The target is a DUF3562 domain-containing protein from Mycobacteriaceae.

Target sequence: MIELSEQQIIDQLAQRLADAHVSVAPDRVAAVVHQEYSRFTGSPIRDFVPLFVERNARAELSRLGC

Starting antibody Fv, with VH and VL each numbered sequentially: VH: EVQLVQSGAEVKKPGSSVKVSCKASGYTFSTYMTSWVRQAPGQGLEWMGEIFALVDNAFYAQKFQGRVTITADESTSTAYMELSSLRSEDTAVYYCARFDDQTLSYDYWGQGTLVTVSS VL: NFMLTQPHSVSESPGKTVTISCTRSSGSIGDSEVQWYQQRPGSAPTTVIYRDDERPSGVPDRFSGSIDSSSNSASLTISGLKTEDEADYYCQSGDKDNASYVFGGGTKLTVL

Here is the predicted structure of the unmutated complex.
């Protein structure tokens, strides 16, 4: 089993969300994910950052279109 | 709307344990972290730890490692903090608070639970 | 862990401006965002500033926060002081090395 870095987990999340949100350009999906991820740069507890990023990115993508 | 309601005050003997509850309402409990912060009489705030109920995973301040256990029950939207091997310096008001990942702050707090440790 | 050092007390007259400092003992103040909490006697804390300089809804704009990298500190500034501002104030920041949060020692604000 391959263990992924935090950044690799975020990159995979961006790809999954781009595949799932075909009405939003892949570059825009990646930008949304990056924006949400950058909000956590100062956070001391990192274990849940990808879960928060995914939740927040899905909410933003839903506002942009379906 | 959002509320955190804690269990009542407790008087404990040294060497015993205390378990404080924190019942959440008005939001989806499992998608927020719940943190525990204590305040000894006349003293400042001290972070004890927090739990993310969605994945049932907790983090603890090193000072309390081995003495504190933080748990959550999603079915009742309730977090628990248990502190063992109590000493007189553990006399404090214990707060639970909701961690908001958008603001990186504790946006809602319980009313506090006074735990008095005396012989 | 690092410490966040605040003055023990500050006082100022109604209508004036007060600044409460929060100095980080090691590492950079810029490594993690700073929050500020107000605590009135007998009450739980409430957030007055988050992410260095942002205000929650309902907090008046006379409360402001700032960061000074050169002194390795954060500041809470309260202008137009009112008697209801009399409270304890705590800064708080994250400790990335220890996966934890740190509160400052607290400052008692007296409005004379």
């Amino acid at each position: 089993m391959i263990e992924l870095s935090e950044q690799q987990i975020i990159d995979q999340l961006a790809q999954r969300l781009a595949d799932a949100h075909v009405s939003v350009a892949p570059d825009r999906v990646a930008a949304v994910v990056h924006q949400e991820y950058s909000r956590f740069t100062g956070s001391p507890i990192r274990d849940f950052v990808p879960l928060f990023v995914e939740r927040n990115a899905r909410a933003e993508l839903s506002r942009l279109g379906c | 709307e959002v509320q955190l309601v804690q269990s009542g005050a407790e008087v404990k003997k040294p060497g015993s344990s205390v378990k404080v509850s924190c019942k959440a309402s008005g939001y989806t409990f499992s998608t927020y972290m719940t943190s525990w912060v204590r305040q000894a009489p006349g003293q400042g705030l001290e972070w004890m730890g927090e739990i993310f109920a969605l994945v049932d995973n907790a983090f603890y301040a090193q000072k309390f490692q081995g003495r504190v256990t933080i748990t959550a029950d999603e079915s009742t939207s309730t977090a628990y903090m248990e502190l063992s091997s109590l000493r007189s310096e553990d006399t404090a008001v214990y707060y639970c608070a909701r961690f908001d990942d958008q603001t990186l702050s504790y946006d809602y707090w319980g009313q506090g639970t006074l735990v008095t440790v005396s012989s | 862990n690092f410490m966040l050092t605040q003055p023990h007390s500050v006082s100022e007259s109604p209508g004036k401006t007060v600044t409460i400092s929060c100095t980080r003992s090691s590492g950079s103040i810029g490594d993690s965002e700073v929050q500020w909490y107000q605590q009135r006697p007998g009450s739980a804390p409430t957030t007055v500033i988050y992410r260095d300089d942002e205000r929650p809804s309902g907090v008046p704009d006379r409360f402001s926060g700032s960061i000074d990298s050169s002194s390795n500190s954060a500041s809470l500034t309260i202008s137009g002081l009112k008697t209801e501002d009399e409270a304890d104030y705590y800064c708080q920041s994250g400790d990335k090395d220890n996966a934890s949060y740190v509160f400052g020692g607290g400052t008692k604000l007296t409005v004379l």

All structures and effects described here are predictions from a structural model, plausible but untested by experiment.

The first mutant is VL Y101F, at a CDR-L3 tyrosine that rests against target Pro44. The predicted consequence is weakened binding. The model cannot place this mutant reliably, so there are no new contacts to inspect. Phenylalanine keeps the ring and drops only the hydroxyl, which suggests that the hydroxyl matters, perhaps by positioning the ring or its loop.

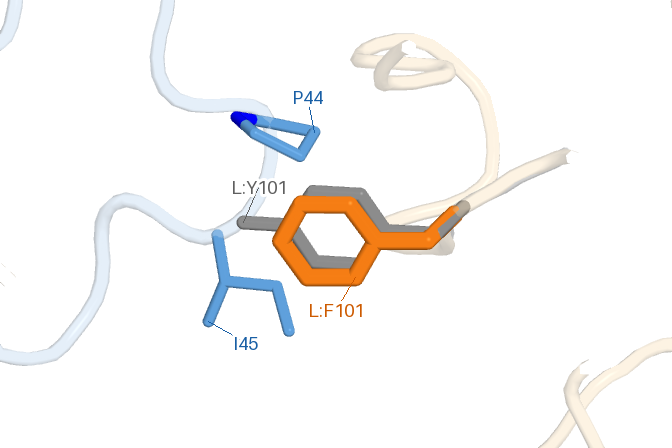
VL Y101F beside target Pro44 and Ile45, with the old side chain in gray, the new one in orange and target residues in blue. These views use one predicted model apiece and draw its polar contacts as dashes; the text follows the consensus of the predictions, so the two can differ.

VL K96H replaces a CDR-L3 lysine that hydrogen-bonds to the backbone of target Thr41 and lies against Gly42 and Pro44. Predicted binding goes down. No dependable pose emerges, but histidine, shorter and less flexible, may be unable to span the same stretch of the target's loop.

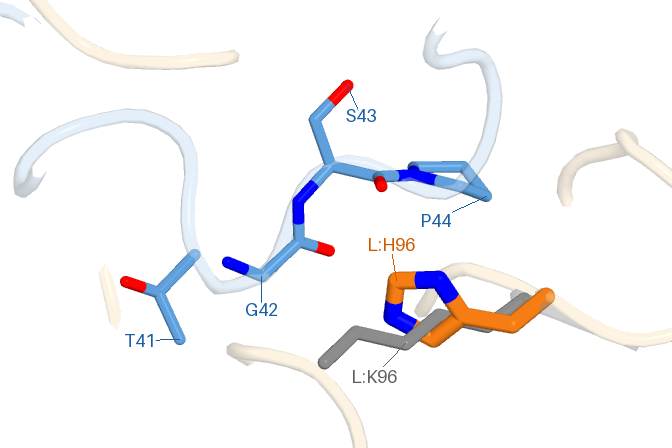
VL K96H with target Thr41, Gly42, Ser43 and Pro44.

VL S32P alters a CDR-L1 serine that hydrogen-bonds to the backbone of target Gly42. Modelled with the target, this mutant seems a weaker binder, and its placement is uncertain. Proline cannot donate a hydrogen bond and constrains the backbone, so it may spoil a close fit that suits a small serine.

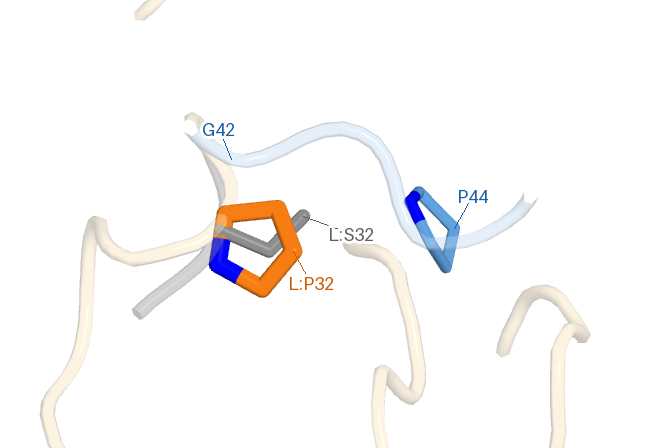
VL S32P with target Gly42 and Pro44.

VL A99S adds a hydroxyl to a CDR-L3 alanine that only grazes target Pro44 and Ile45. Against the parent sequence, still the starting design, it ties on predicted affinity and is not kept. Serine is just as peripheral, and its hydroxyl apparently finds no partner on the target.

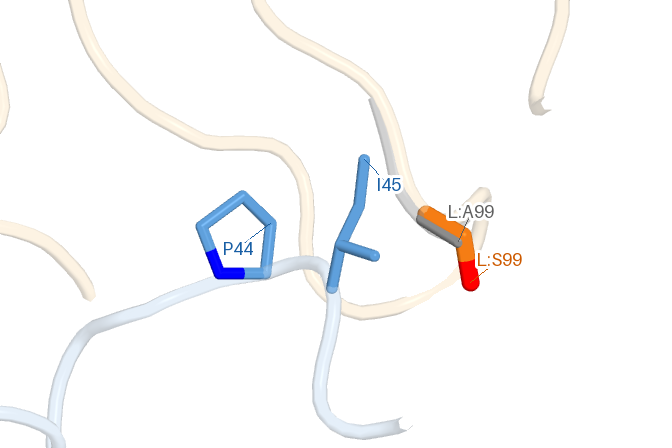
VL A99S with target Pro44 and Ile45.

VL Y101N exchanges the tyrosine on target Pro44 for a small amide. Compared with the parent sequence, computed binding is much weaker. There is no trustworthy pose, but the loss exceeds that with phenylalanine, suggesting that the ring contributes as well as the hydroxyl. Aromatic faces often stack well against proline.

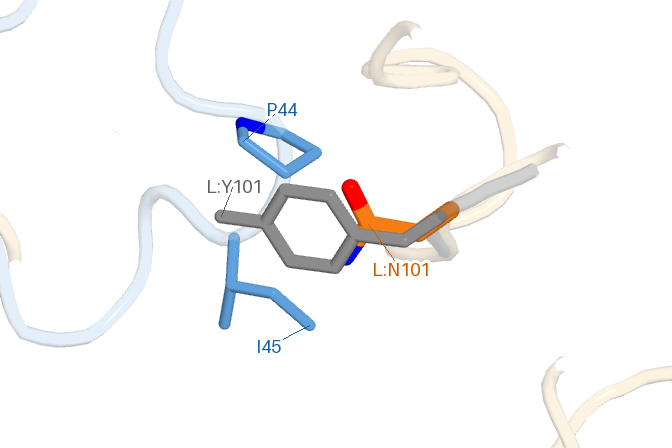
VL Y101N with target Pro44 and Ile45.

VH M33I changes a CDR-H1 methionine that contacts target Phe48 and Phe52. In a word, the prediction is better, and this mutant becomes the parent sequence. Isoleucine touches the same two rings, so the contacts alone do not explain the gain. A branched, less flexible side chain may fit this hydrophobic helix face with less freedom to lose on binding.

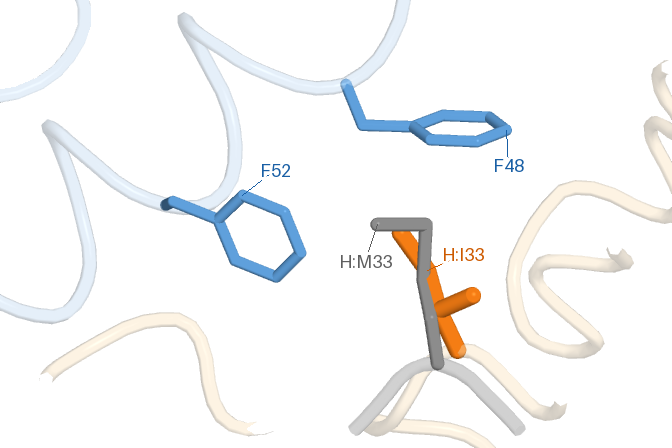
VH M33I with target Phe48 and Phe52.

VL A99S is now tried on the new parent sequence, where the alanine still skims target Pro44 and Ile45. The expected consequence is preserved binding, and alanine stays. Serine again makes only marginal contact, which probably leaves it little to contribute.

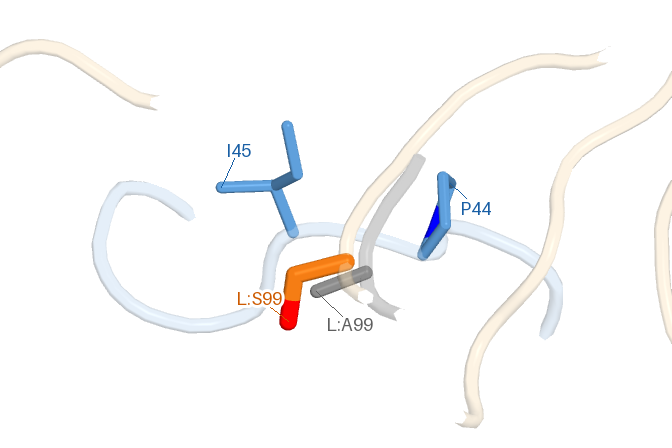
VL A99S near target Pro44 and Ile45.

VH N57K replaces a CDR-H2 asparagine that sits against target Phe48. Predicted binding goes up, and the mutation joins VH M33I in the parent sequence. Lysine keeps the Phe48 contact and adds a salt bridge to target Asp47. It likely suits this spot because its hydrocarbon stem can lie along the ring while its charged tip reaches the neighbouring acid.

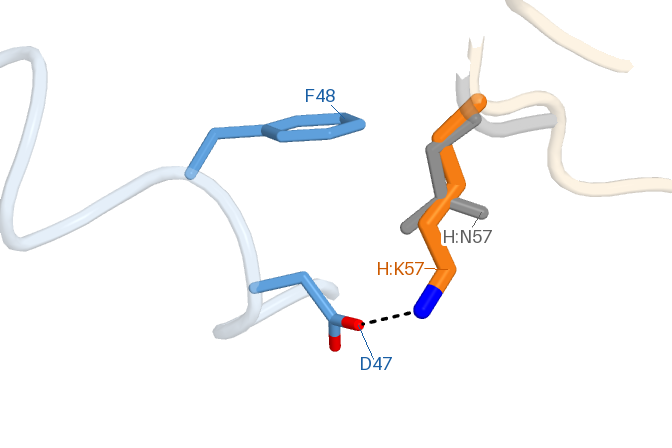
VH N57K with target Asp47 and Phe48.

VH F59Y+D101P changes two loops at once. In CDR-H2, Phe59 contacts target Ile45, Asp47 and Phe48. In CDR-H3, Asp101 touches target Phe40 and Phe52, forms a salt bridge with Arg55, hydrogen-bonds to Asn56 and makes a backbone hydrogen bond with Arg39. The modelled mutant appears to bind more weakly and is set aside. VH Tyr59 now hydrogen-bonds to target Asp47. VH Pro101 touches target Phe52 and Arg55 but makes none of the aspartate's polar bonds, while VH Tyr32 gains packing and a hydrogen bond with that arginine. Losing the aspartate's network is a plausible cost, though this pair cannot apportion the blame.

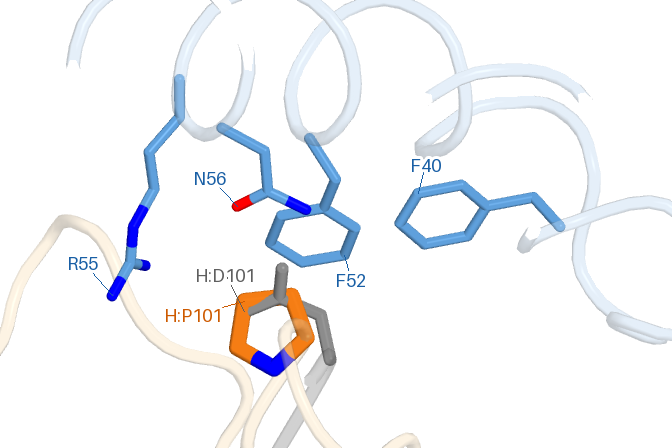
VH D101P with target Phe40, Phe52, Arg55 and Asn56.

VL A99R+S100P alters adjacent CDR-L3 residues, both at the fringe of target Pro44 and Ile45. Against the parent sequence, it loses heavily on predicted affinity. The model finds no convincing arrangement. Arginine's bulk or charge, a loop reshaped by proline, or both could be responsible.

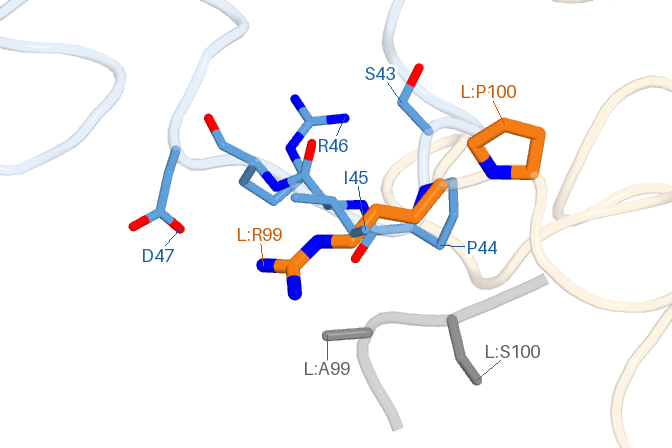
VL A99R+S100P laid onto the parent sequence's pose, with target Ser43 through Asp47.

VH F59Y is next made alone, at the phenylalanine lying against target Ile45, Asp47 and Phe48. Relative to the parent sequence, computed binding is weaker. Tyrosine retains the Ile45 and Phe48 contacts and hydrogen-bonds to Asp47, so the contact pattern offers no obvious cause. Perhaps the new bond does not repay the cost of stripping water from the hydroxyl and the acid.

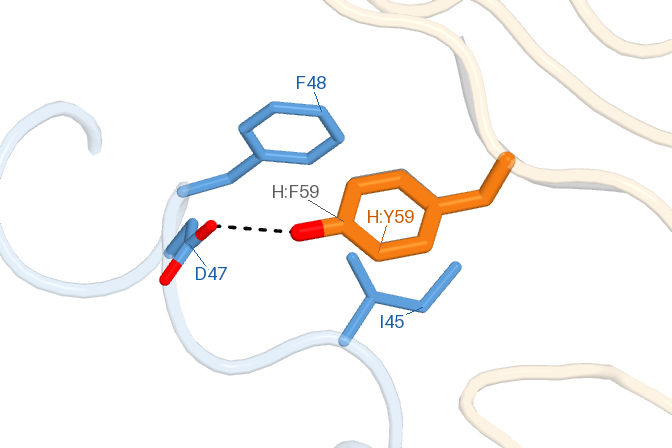
VH F59Y with target Ile45, Asp47 and Phe48.

VL D31E lengthens a CDR-L1 aspartate that scarcely reaches target Gly42. The predicted effect is best summed up as neutral, and the parent sequence stands. Glutamate carries the same charge and stays at the margin, so the target probably sees little difference.

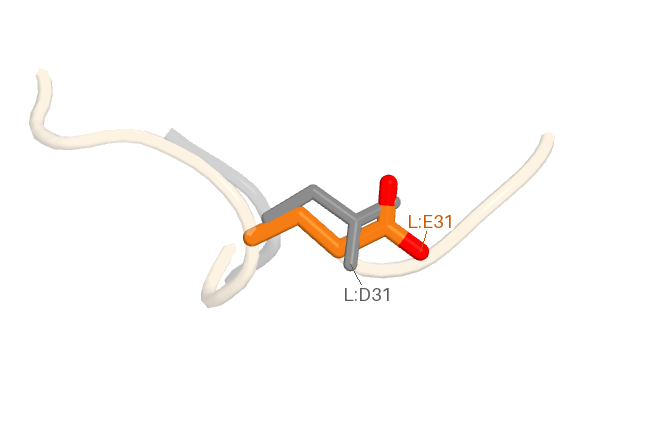
VL D31E, with no target residue close enough to be drawn.

VL S100Y puts a large ring in place of a serine that only brushes target Pro44 and Ile45. The modelled consequence is greatly weakened binding, with no reliable pose. A residue can matter while making little contact: this serine may support the shape of CDR-L3, or occupy a space too tight for tyrosine.

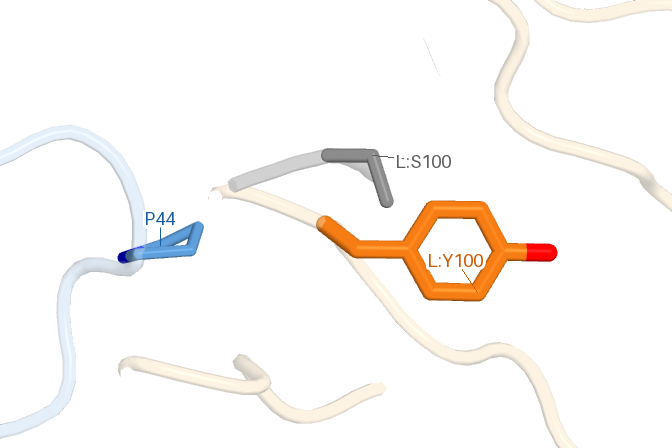
VL S100Y with target Pro44.

VL S32N substitutes an amide for the serine bonded to the backbone of target Gly42. Predicted binding goes down sharply. Asparagine keeps that hydrogen bond, so the bond alone is evidently not enough. Elsewhere, VL Arg51 gains packing and a hydrogen bond with target Arg39, VH Asp101 loses its backbone bond to that residue, and VL Lys96 approaches the like-charged target Arg46. The larger side chain may be nudging the interface out of register.

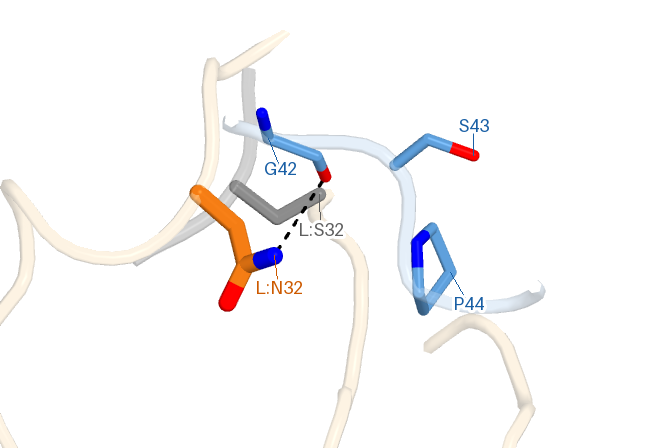
VL S32N with target Gly42, Ser43 and Pro44.

VH T31D+F99W changes a CDR-H1 threonine that makes a backbone hydrogen bond with target Arg55, and a CDR-H3 phenylalanine with no consistent target contact. In the modelled complex this mutant seems a stronger binder, and both mutations enter the parent sequence. VH Asp31 keeps the backbone bond and adds a salt bridge to target Arg55, while VH Trp99 reaches target Phe52. VH Asp101 also gains a salt bridge with target Arg39. Charge pairing and fuller aromatic packing could each help, but neither mutation is tested alone.

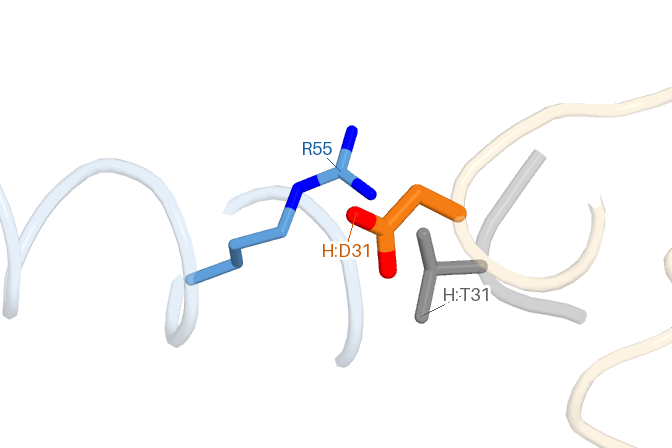
VH T31D with target Arg55.

VL S32F places an aromatic ring where serine hydrogen-bonds to the backbone of target Gly42. It loses to the parent sequence on predicted affinity by a wide margin. Phenylalanine gives up the bond and settles on target Pro44. VL Lys96 leaves target Thr41, Gly42 and Pro44 for Arg46, and VL Tyr101 picks up target Ile45. The ring appears to win its contact by displacing a useful neighbour.

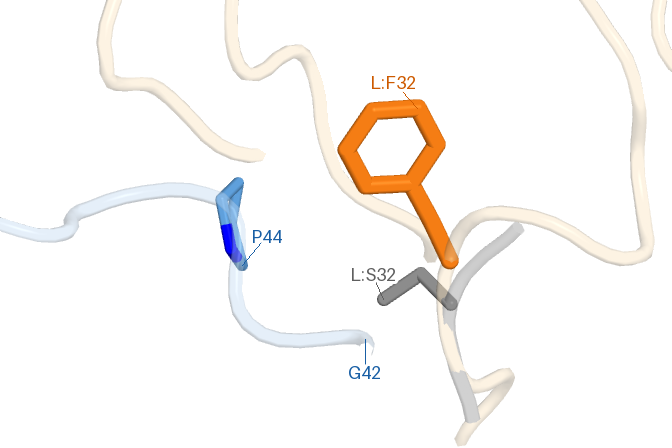
VL S32F with target Gly42 and Pro44.

VH E50I + VL D31N changes a CDR-H2 glutamate that contacts target Ile45 and the aspartate at the edge of target Gly42. Compared with the parent sequence, computed binding is about equivalent, and neither mutation is kept. Each new residue touches what its predecessor did. Neither negative charge seems essential, although opposing effects could cancel.

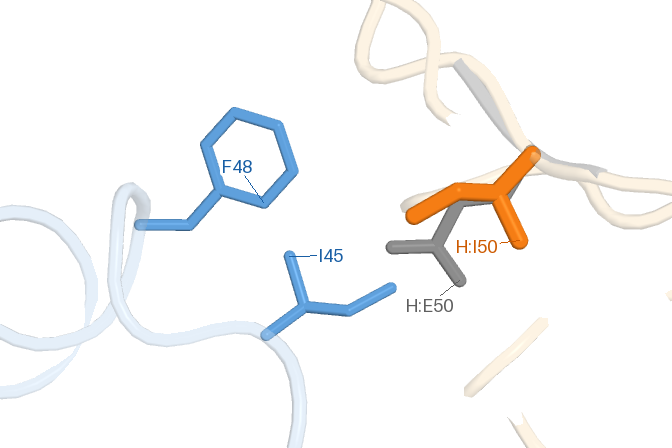
VH E50I with target Ile45 and Phe48.

VL Y101S trades the tyrosine against target Pro44 for serine. Put briefly, the prediction is far worse. Serine makes no lasting contact with the target, VH Trp47 loses target Ile45, and VH Asp101 loses both its bonds to target Arg39. New hydrogen bonds from VH Gln102 and VL Arg51 to that arginine, and contact between VL Lys96 and target Arg46, do not compensate. The tyrosine probably helps seat the target across both chains.

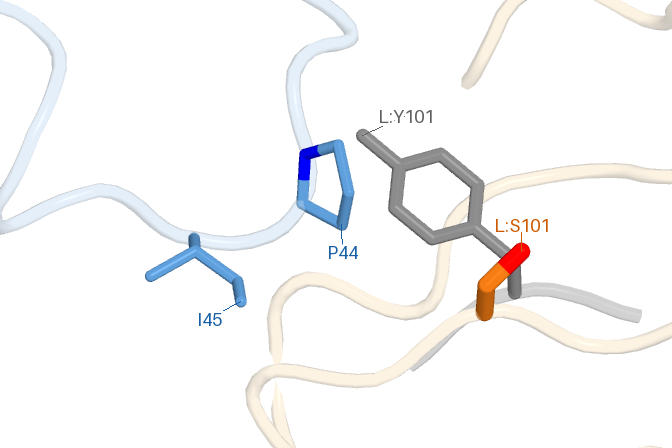
VL Y101S with target Pro44 and Ile45.

The best design overall carries VH T31D+M33I+N57K+F99W, with VL unchanged. It is predicted to bind far better than the start, and its interface is modelled with confidence.

Final sequence: VH: EVQLVQSGAEVKKPGSSVKVSCKASGYTFSDYITSWVRQAPGQGLEWMGEIFALVDKAFYAQKFQGRVTITADESTSTAYMELSSLRSEDTAVYYCARWDDQTLSYDYWGQGTLVTVSS VL: NFMLTQPHSVSESPGKTVTISCTRSSGSIGDSEVQWYQQRPGSAPTTVIYRDDERPSGVPDRFSGSIDSSSNSASLTISGLKTEDEADYYCQSGDKDNASYVFGGGTKLTVL

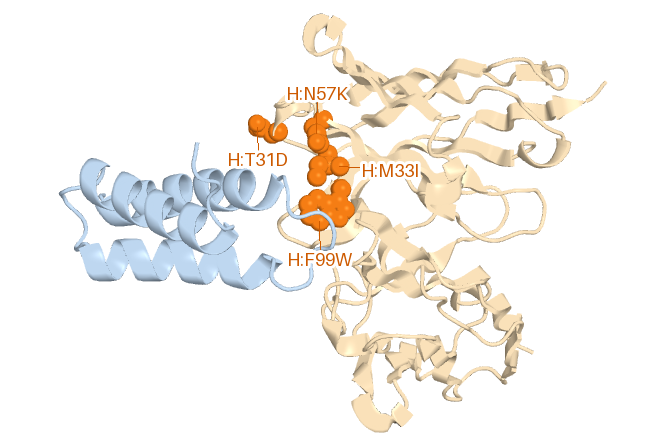
The whole final complex, with the target in pale blue, the binder in pale orange and side chains that differ from the start as orange spheres.

Against this target, the predictions favor hydrophobic packing bordered by matching charges. The helical patch of target Phe48, Leu51 and Phe52 takes nonpolar side chains: VH Ile33, Phe52, Val55, Phe59 and Trp99. VH Trp47 and Phe59 cover nearby target Ile45. Around this patch, the favored design sets a long, positive VH Lys57 against target Asp47 and the acidic VH Asp31 and Asp101 against target Arg55, with VH Asp101 and Gln102 also engaging target Arg39 and Asn56. VH Asp31 and Trp99 are supported only as a pair.

For the target loop from Thr41 to Pro44, the predictions favor a small serine at VL 32, a long lysine at VL 96 and a complete tyrosine at VL 101. They tolerate conservative changes at VL 31 and 99, without gain. They disfavor larger residues or proline at VL 32, a bulky ring at VL 100, any trimming of VL Tyr101 and an added hydroxyl on VH Phe59, even when such a change brings a new contact.